# Shaping a nanobody against Akkermansia tail protein X

This site on tail protein X from Akkermansia posed a mixed chemical problem. The target's Ile7, Tyr9 and Ile55 offered largely nonpolar surface, its helix around Asn23 offered hydrogen-bonding groups, and its loop bearing Asp57 was acidic. A binder had to accommodate all three at once.

Target sequence: MPDTTGIIYTAKAGDTWDRLAFNAWTDEGLMHLLIAANPDLASIVVFEGGEKVLIPDIEEPQHTESLPPWRKGE

Starting nanobody: QVQLVESGGGLVQAEGSLRLSCLVSGDIDFFGLMGWYRQAPGKQREFVARILFDGTTDYADSVRGRFTISKDNSKKTLYLQMGSLQPEDTAVYYCRLASRISYWGQGTQVTVSS

Predicted starting complex, target first:
Amino acid sequence: MPDTTGIIYTAKAGDTWDRLAFNAWTDEGLMHLLIAANPDLASIVVFEGGEKVLIPDIEEPQHTESLPPWRKGE
Amino acid sequence: QVQLVESGGGLVQAEGSLRLSCLVSGDIDFFGLMGWYRQAPGKQREFVARILFDGTTDYADSVRGRFTISKDNSKKTLYLQMGSLQPEDTAVYYCRLASRISYWGQGTQVTVSS
């Protein structure tokens, strides 16, 4: 099973990858992350409606130590 | 620029309820994927709940059935209704707006006494 986190969106007819990325993250340039999270849907150009699309949780880099001191969880 | 400000935290007895609010301000026309996270002392920040642009919601298993996320687009406010609170829910709660660079609030403390 893929080890992915996110939320499942039910597509509407006429949806496209770029519009979904804009709706999810205000940035259609991130559509490649949507496609990568949904390999079984990757050939879709325009959704017919009803498809279950995983919208992954894209996260800021949590692996860096550069967080401001006041934001380090204390 | 975008700012998120949480409010509604406080001290509450076990089995009590609390509603958190997160006001979004700045030059943003659309709420994308938003959510609540929490961090207890000495622990990693953990996911609590998220809501998508179409109103679809998702919850961590530890809060499912007890917490409800919602938003009011006209007020630019994200909510977390917390019910059946337990001492394990004690944490600083943060709201988040996901984008290429996530925006985070400063956090609001929730303390649940036994």

Residues are numbered sequentially along each chain, without an antibody scheme, and all replacements were in the binder. Every structure and every effect of a replacement was inferred by computation rather than measured.

## p.Leu33Ile/p.Phe53Arg

With p.Leu33Ile/p.Phe53Arg, the complex was predicted to form far less readily. Binder Leu33 in CDR1 had shared a backbone hydrogen bond with target Ala24, while Phe53 in CDR2 had rested against target Tyr9, Asn23 and Ala24. The variant could not be placed reliably. Branching near the backbone or a charge in that uncharged patch could have been responsible, and the starting design stayed.

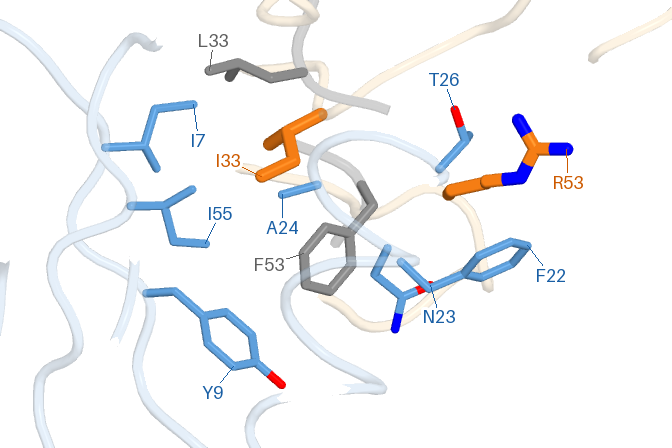
p.Phe53Arg and p.Leu33Ile near target Tyr9, Asn23 and Ala24, with old side chains gray, new ones orange and target residues blue. Each close-up shows one of several predicted models, with close polar atoms joined by dashes; the discussion ignores those that don't recur across predictions.

## p.Phe30His/p.Ile101Pro

The predicted effect of p.Phe30His/p.Ile101Pro on affinity was beneficial. In CDR1, Phe30 had only leaned on target Asn23; His30 also reached Phe22 and hydrogen-bonded to the Asn23 backbone. In CDR3, Ile101 had lacked a steady partner, and Pro101 grazed target Glu60. The pose shifted, and binder Arg100 lost its salt bridge to target Asp27. A ring able to hydrogen-bond plausibly suited the helix, though neither replacement was tested alone. Both were carried forward.

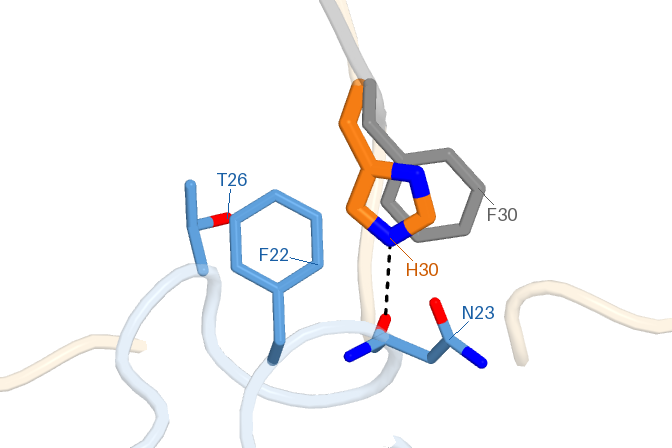
p.Phe30His beside target Phe22, Asn23 and Thr26.

## p.Gly32Ile/p.Asp54Glu

Predicted binding with p.Gly32Ile/p.Asp54Glu worsened sharply. Binder Gly32 had just brushed target Asn23 and Ala24, and Asp54 had lain against target Tyr9. No dependable pose emerged. Isoleucine may have crowded the helix, or the longer acid may have fitted poorly. Both were discarded.

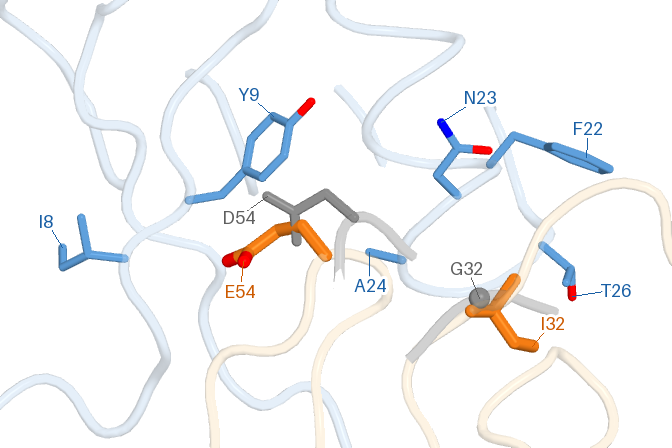
p.Gly32Ile and p.Asp54Glu with target Tyr9, Asn23 and Ala24.

## p.Phe53Leu

Relative to the running best, p.Phe53Leu was predicted to bind far worse. In a shifted pose, Leu53 left target Tyr9 and Ala24, touching Phe22, Asn23 and Thr26 and forming a backbone hydrogen bond with Asn23. Binder Asp54 traded its packing against Tyr9 for hydrogen bonds to Tyr9 and Asn23, while His30 lost its hold on Asn23. The new bonds apparently could not substitute for a flat ring spanning strand and helix, so Phe53 stayed.

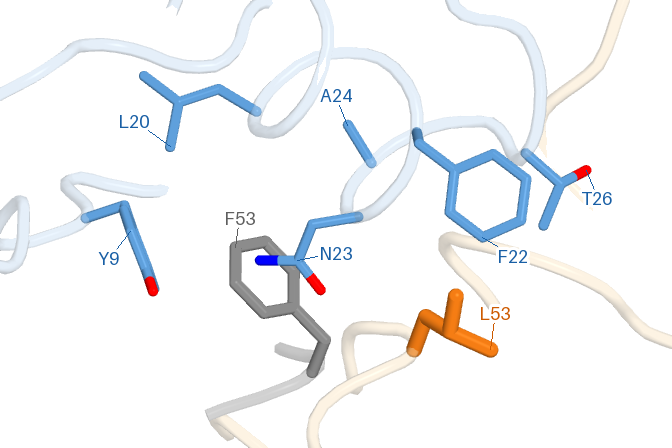
p.Phe53Leu among target Tyr9, Phe22, Asn23, Ala24 and Thr26.

## p.Phe53Met

For the p.Phe53Met variant, the modelled interface bound far worse. Of the ring's former target partners, methionine kept only Asn23. The pose moved, and binder His30 again lost its bond to the Asn23 backbone. Together with leucine, this suggested that hydrophobicity without phenylalanine's shape was insufficient. The replacement was dropped.

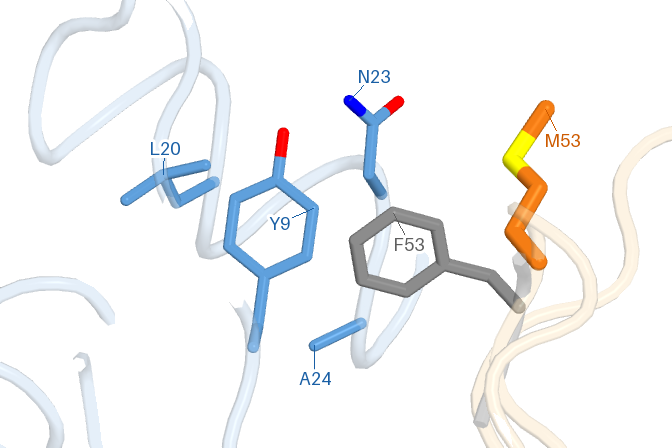
p.Phe53Met near target Tyr9, Asn23 and Ala24.

## p.His30Phe/p.Phe31Tyr/p.Leu52Phe

When p.His30Phe/p.Phe31Tyr/p.Leu52Phe was introduced, the predicted complex was weaker. Phe30 retained none of histidine's steady contacts. Tyr31 met target Phe22, whereas Phe31 had skimmed Asn23. Phe52 kept leucine's target partners, Ile7, Tyr9 and Ile55, and added Ala24, which binder Phe53 lost. The missing histidine bond or competition between neighboring rings may have outweighed the added packing. None was kept.

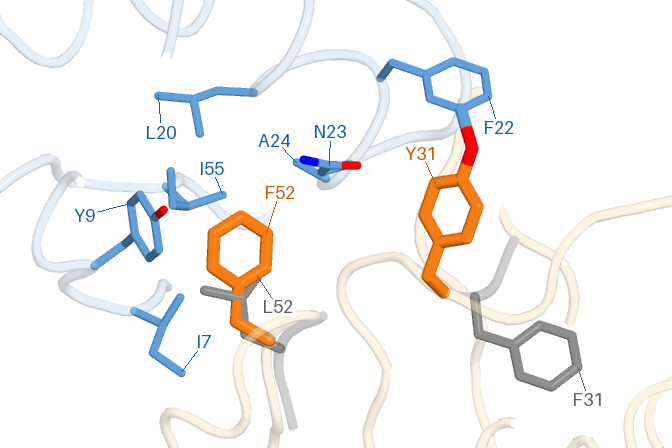
p.Leu52Phe and p.Phe31Tyr with target Ile7, Tyr9, Phe22, Ala24 and Ile55.

## p.Phe31Leu/p.Leu52Asn/p.Phe53Val

With p.Phe31Leu/p.Leu52Asn/p.Phe53Val, the complex was expected to form much less readily. Binder Phe31 had been marginal, but Leu52 and Phe53 had covered the target surface around Tyr9. The variant found no convincing placement, probably because a polar amide and a short valine covered that surface poorly. The running best stood.

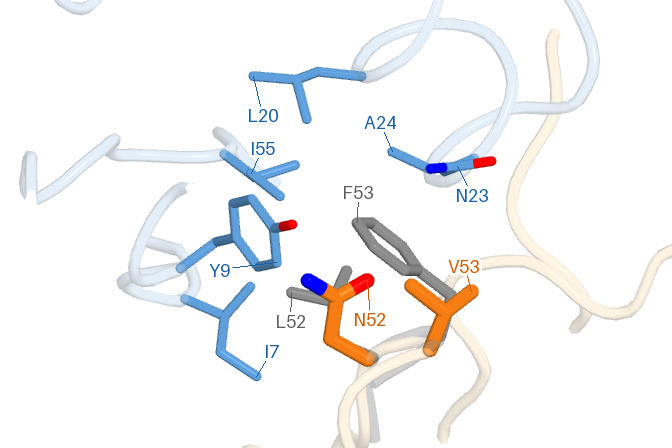
p.Leu52Asn and p.Phe53Val near target Ile7, Tyr9, Ala24 and Ile55.

## p.Leu33Ala/p.Phe53Leu

The computed effect of p.Leu33Ala/p.Phe53Leu on affinity was strongly detrimental. Both binder positions had engaged target Ala24, and the variant's pose was too uncertain to interpret. Alanine could in principle have kept the backbone bond, and because p.Phe53Leu alone had already caused a large predicted loss, its role remained unclear. Neither was adopted.

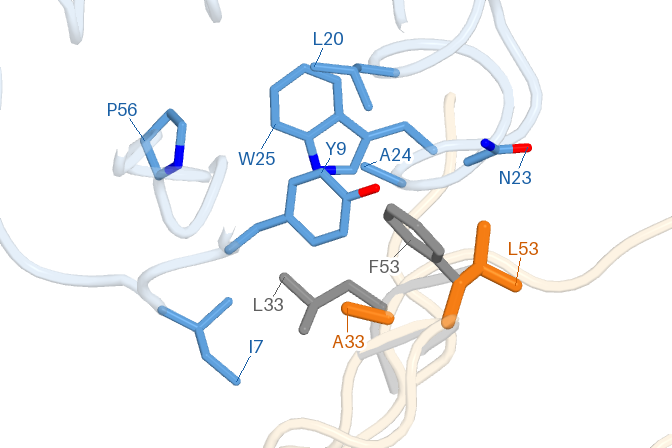
p.Phe53Leu and p.Leu33Ala, laid onto the earlier pose, near target Tyr9, Asn23 and Ala24.

## p.His30Arg/p.Arg100Tyr

Modelled binding with p.His30Arg/p.Arg100Tyr worsened. Arg30 still touched target Phe22 and hydrogen-bonded to Asn23, but histidine's backbone bond and packing at Asn23 were gone. Tyr100 kept arginine's contact with target Leu30 and added Ile58. A flexible arginine may have fitted the helix less well than a compact ring, although the tyrosine could also have contributed. Both were set aside.

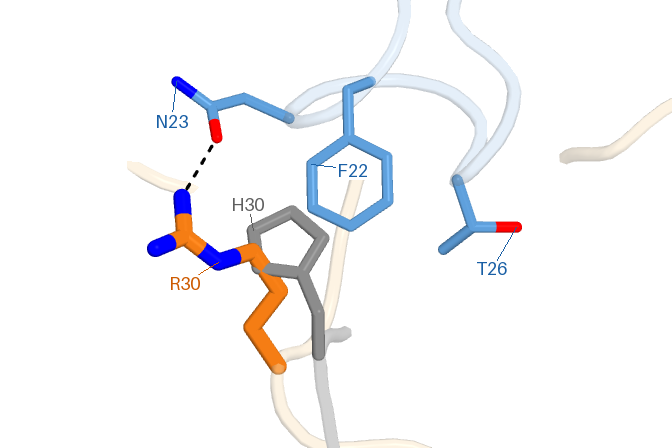
p.His30Arg beside target Phe22, Asn23 and Thr26.

## p.Phe31Leu/p.Ser99Gly/p.Ser102Gly

Relative to the running best, p.Phe31Leu/p.Ser99Gly/p.Ser102Gly was predicted to bind better. Leu31, like phenylalanine, only brushed target Asn23. Gly99 gave up serine's hydrogen bond to the target Trp25 backbone, lightly touching Trp25 and Ile58, and Gly102 lost serine's faint contacts with target Ile58 and Glu60. Elsewhere, binder Leu33 reached target Asp57, and binder Arg100 reached Glu60. The local contacts did not explain the gain, though glycine may have let CDR3 settle differently. All three were carried forward.

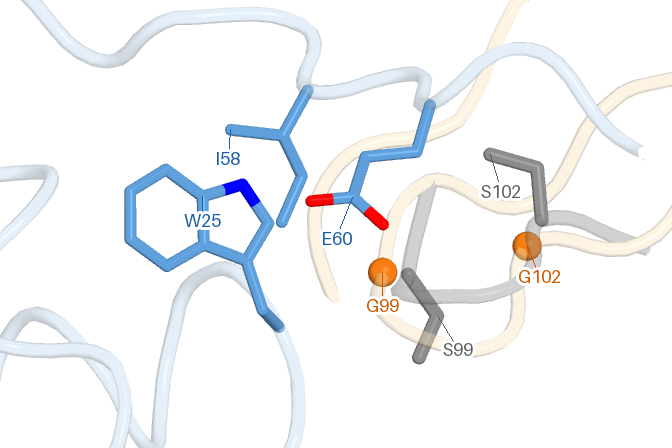
p.Ser99Gly and p.Ser102Gly with target Trp25, Ile58 and Glu60.

## p.Asp29Pro

For the p.Asp29Pro variant, the interface was predicted to bind better. Binder Asp29 in CDR1 had made no lasting contact, whereas proline nestled against target Phe22 and Thr26. Its nonpolar ring probably suited that surface better than a carboxylate, and may also have stiffened the loop. This variant became the running best.

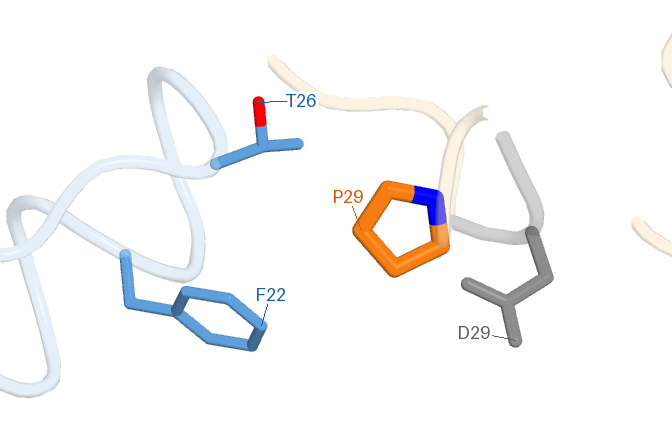
p.Asp29Pro beside target Phe22 and Thr26.

## p.Asp54Gly/p.Ala98Ser

When p.Asp54Gly/p.Ala98Ser was introduced, the modelled complex was weaker. Gly54 lost aspartate's contact with target Tyr9. Ser98 kept alanine's packing against target Asp57 and added hydrogen bonds to Trp25, Asp57 and the Ile58 backbone. Interface hydrogen bonds replace bonds to water, so they may have gained too little to offset the change beside Tyr9. Neither replacement was retained.

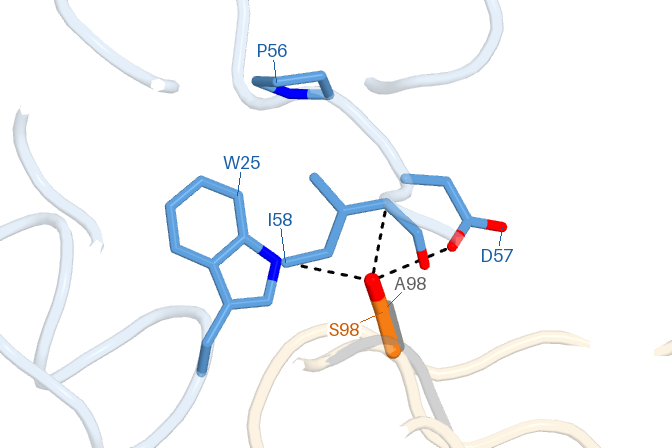
p.Ala98Ser among target Trp25, Asp57 and Ile58.

## p.Gly102Ser

With p.Gly102Ser, the complex was expected to form about as readily. Gly102 had grazed target Glu60, and serine had no steady partner. Binder Arg50 gained a salt bridge to target Asp57, while framework Gln39, Arg45 and Tyr94 lost contacts around target Pro69 and Trp70. Position 102 seemed to tolerate either residue, suggesting that the earlier gain owed more to position 31 or 99. Glycine stayed.

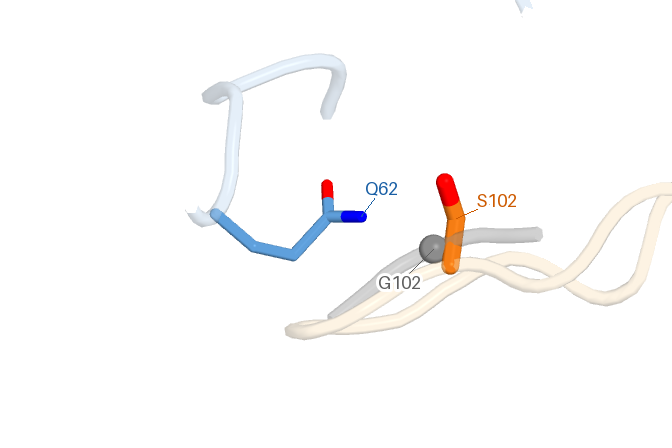
p.Gly102Ser with target Gln62.

## p.His30Trp/p.Arg50Asn/p.Gly99Phe

The predicted effect of p.His30Trp/p.Arg50Asn/p.Gly99Phe on affinity was severely detrimental. Binder His30 had by then bonded to the backbone of target Phe22 and Asn23. Arg50 had paired with target Asp3 and bonded to the Thr4 and Gly6 backbone, while Gly99 had skirted target Trp25 and Ile58. No trustworthy pose remained. Either bulky ring might have clashed, and asparagine lacked arginine's reach and charge. All were dropped.

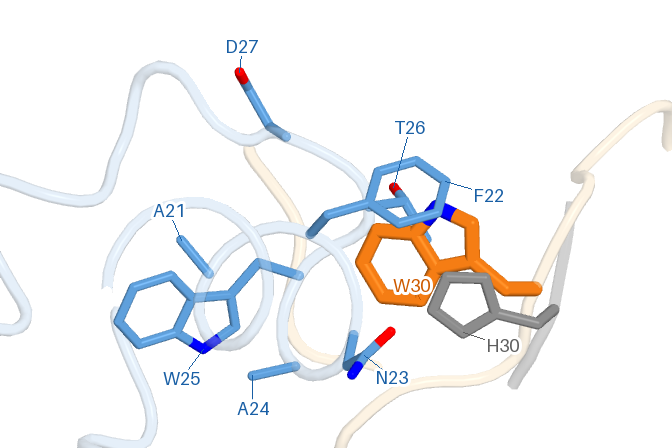
p.His30Trp, laid onto the earlier pose, near target Phe22, Asn23 and Thr26.

## p.Phe53Leu/p.Thr56Arg/p.Arg96Lys

Expected binding with p.Phe53Leu/p.Thr56Arg/p.Arg96Lys worsened greatly, and the variant could not be positioned with confidence. Binder Thr56 had touched target Ile7, and Arg96 had engaged target Asp57 through a salt bridge and Ile58 through its backbone. Lysine preserved the charge but not the hydrogen-bonding geometry. Losing the Phe53 ring beside target Tyr9 might alone have sufficed, so the other replacements could not be judged. The running best stood.

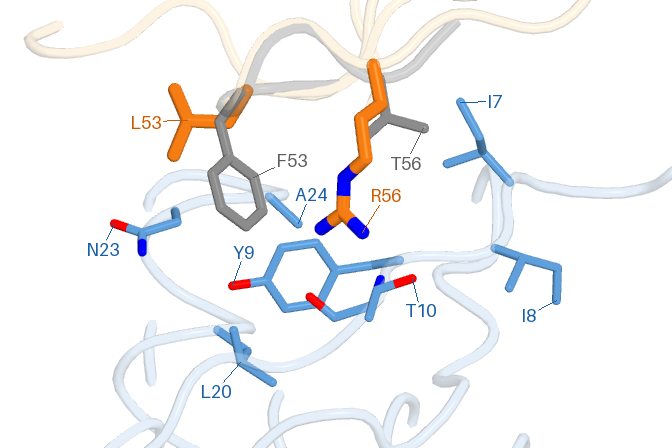
p.Phe53Leu and p.Thr56Arg, laid onto the earlier pose, near target Ile7, Tyr9 and Asn23.

## p.His30Pro/p.Asp54Ser/p.Asp58Lys

Relative to the running best, p.His30Pro/p.Asp54Ser/p.Asp58Lys was predicted to bind far worse. Binder His30 had bonded to the target helix, Asp54 had met target Tyr9, and Asp58 had met target Ile7. No reliable arrangement emerged. Proline could not donate histidine's hydrogen bonds, but the shorter serine or the charge reversal might also have mattered. None was kept.

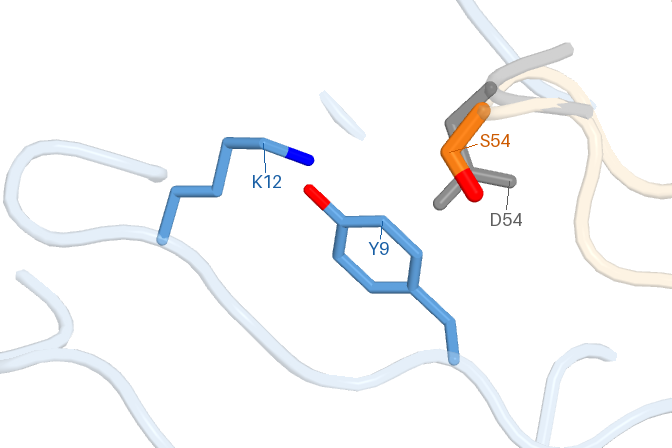
p.Asp54Ser, laid onto the earlier pose, near target Tyr9 and Lys12.

## What this target wants from a binder

The overall best design carried p.Asp29Pro/p.Phe30His/p.Phe31Leu/p.Ser99Gly/p.Ile101Pro/p.Ser102Gly. It was predicted to bind far better than the start, with moderate confidence in its interface.

Final nanobody: QVQLVESGGGLVQAEGSLRLSCLVSGDIPHLGLMGWYRQAPGKQREFVARILFDGTTDYADSVRGRFTISKDNSKKTLYLQMGSLQPEDTAVYYCRLAGRPGYWGQGTQVTVSS

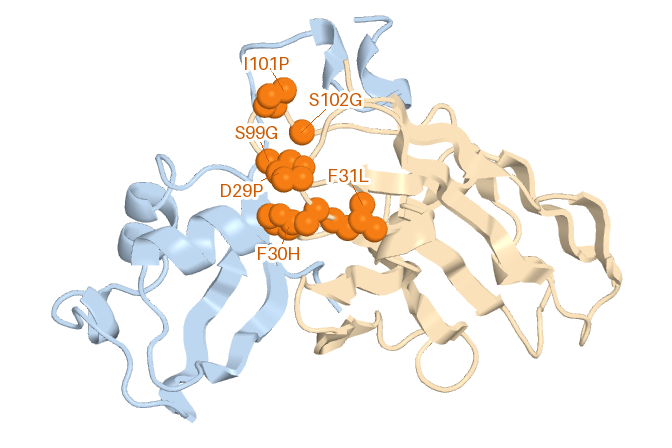
The whole final complex, with the target pale blue, the binder pale orange and side chains differing from the start as orange spheres.

The predictions most clearly favored phenylalanine at binder position 53, spanning target Tyr9, Asn23 and Ala24, and proline over aspartate at 29, against target Phe22 and Thr26. Combined replacements also pointed to a compact hydrogen-bonding ring, histidine, at 30, nonpolar leucine at 52, and aspartate at 54 beside target Tyr9.

The rest of the modelled interface relied on binder Leu33's backbone bond to target Ala24, Arg50 reaching target Asp3, and Tyr37 and Arg96 engaging target Asp57. Framework residues, including Tyr94 and Trp104, met target Pro69 and Trp70. These positions were not tested individually.

The predictions argued against replacing Phe53 with leucine or methionine and, less directly, against bulk at binder positions 32 and 99 or polarity at 52. They did not reward extra hydrogen bonds when existing packing was lost.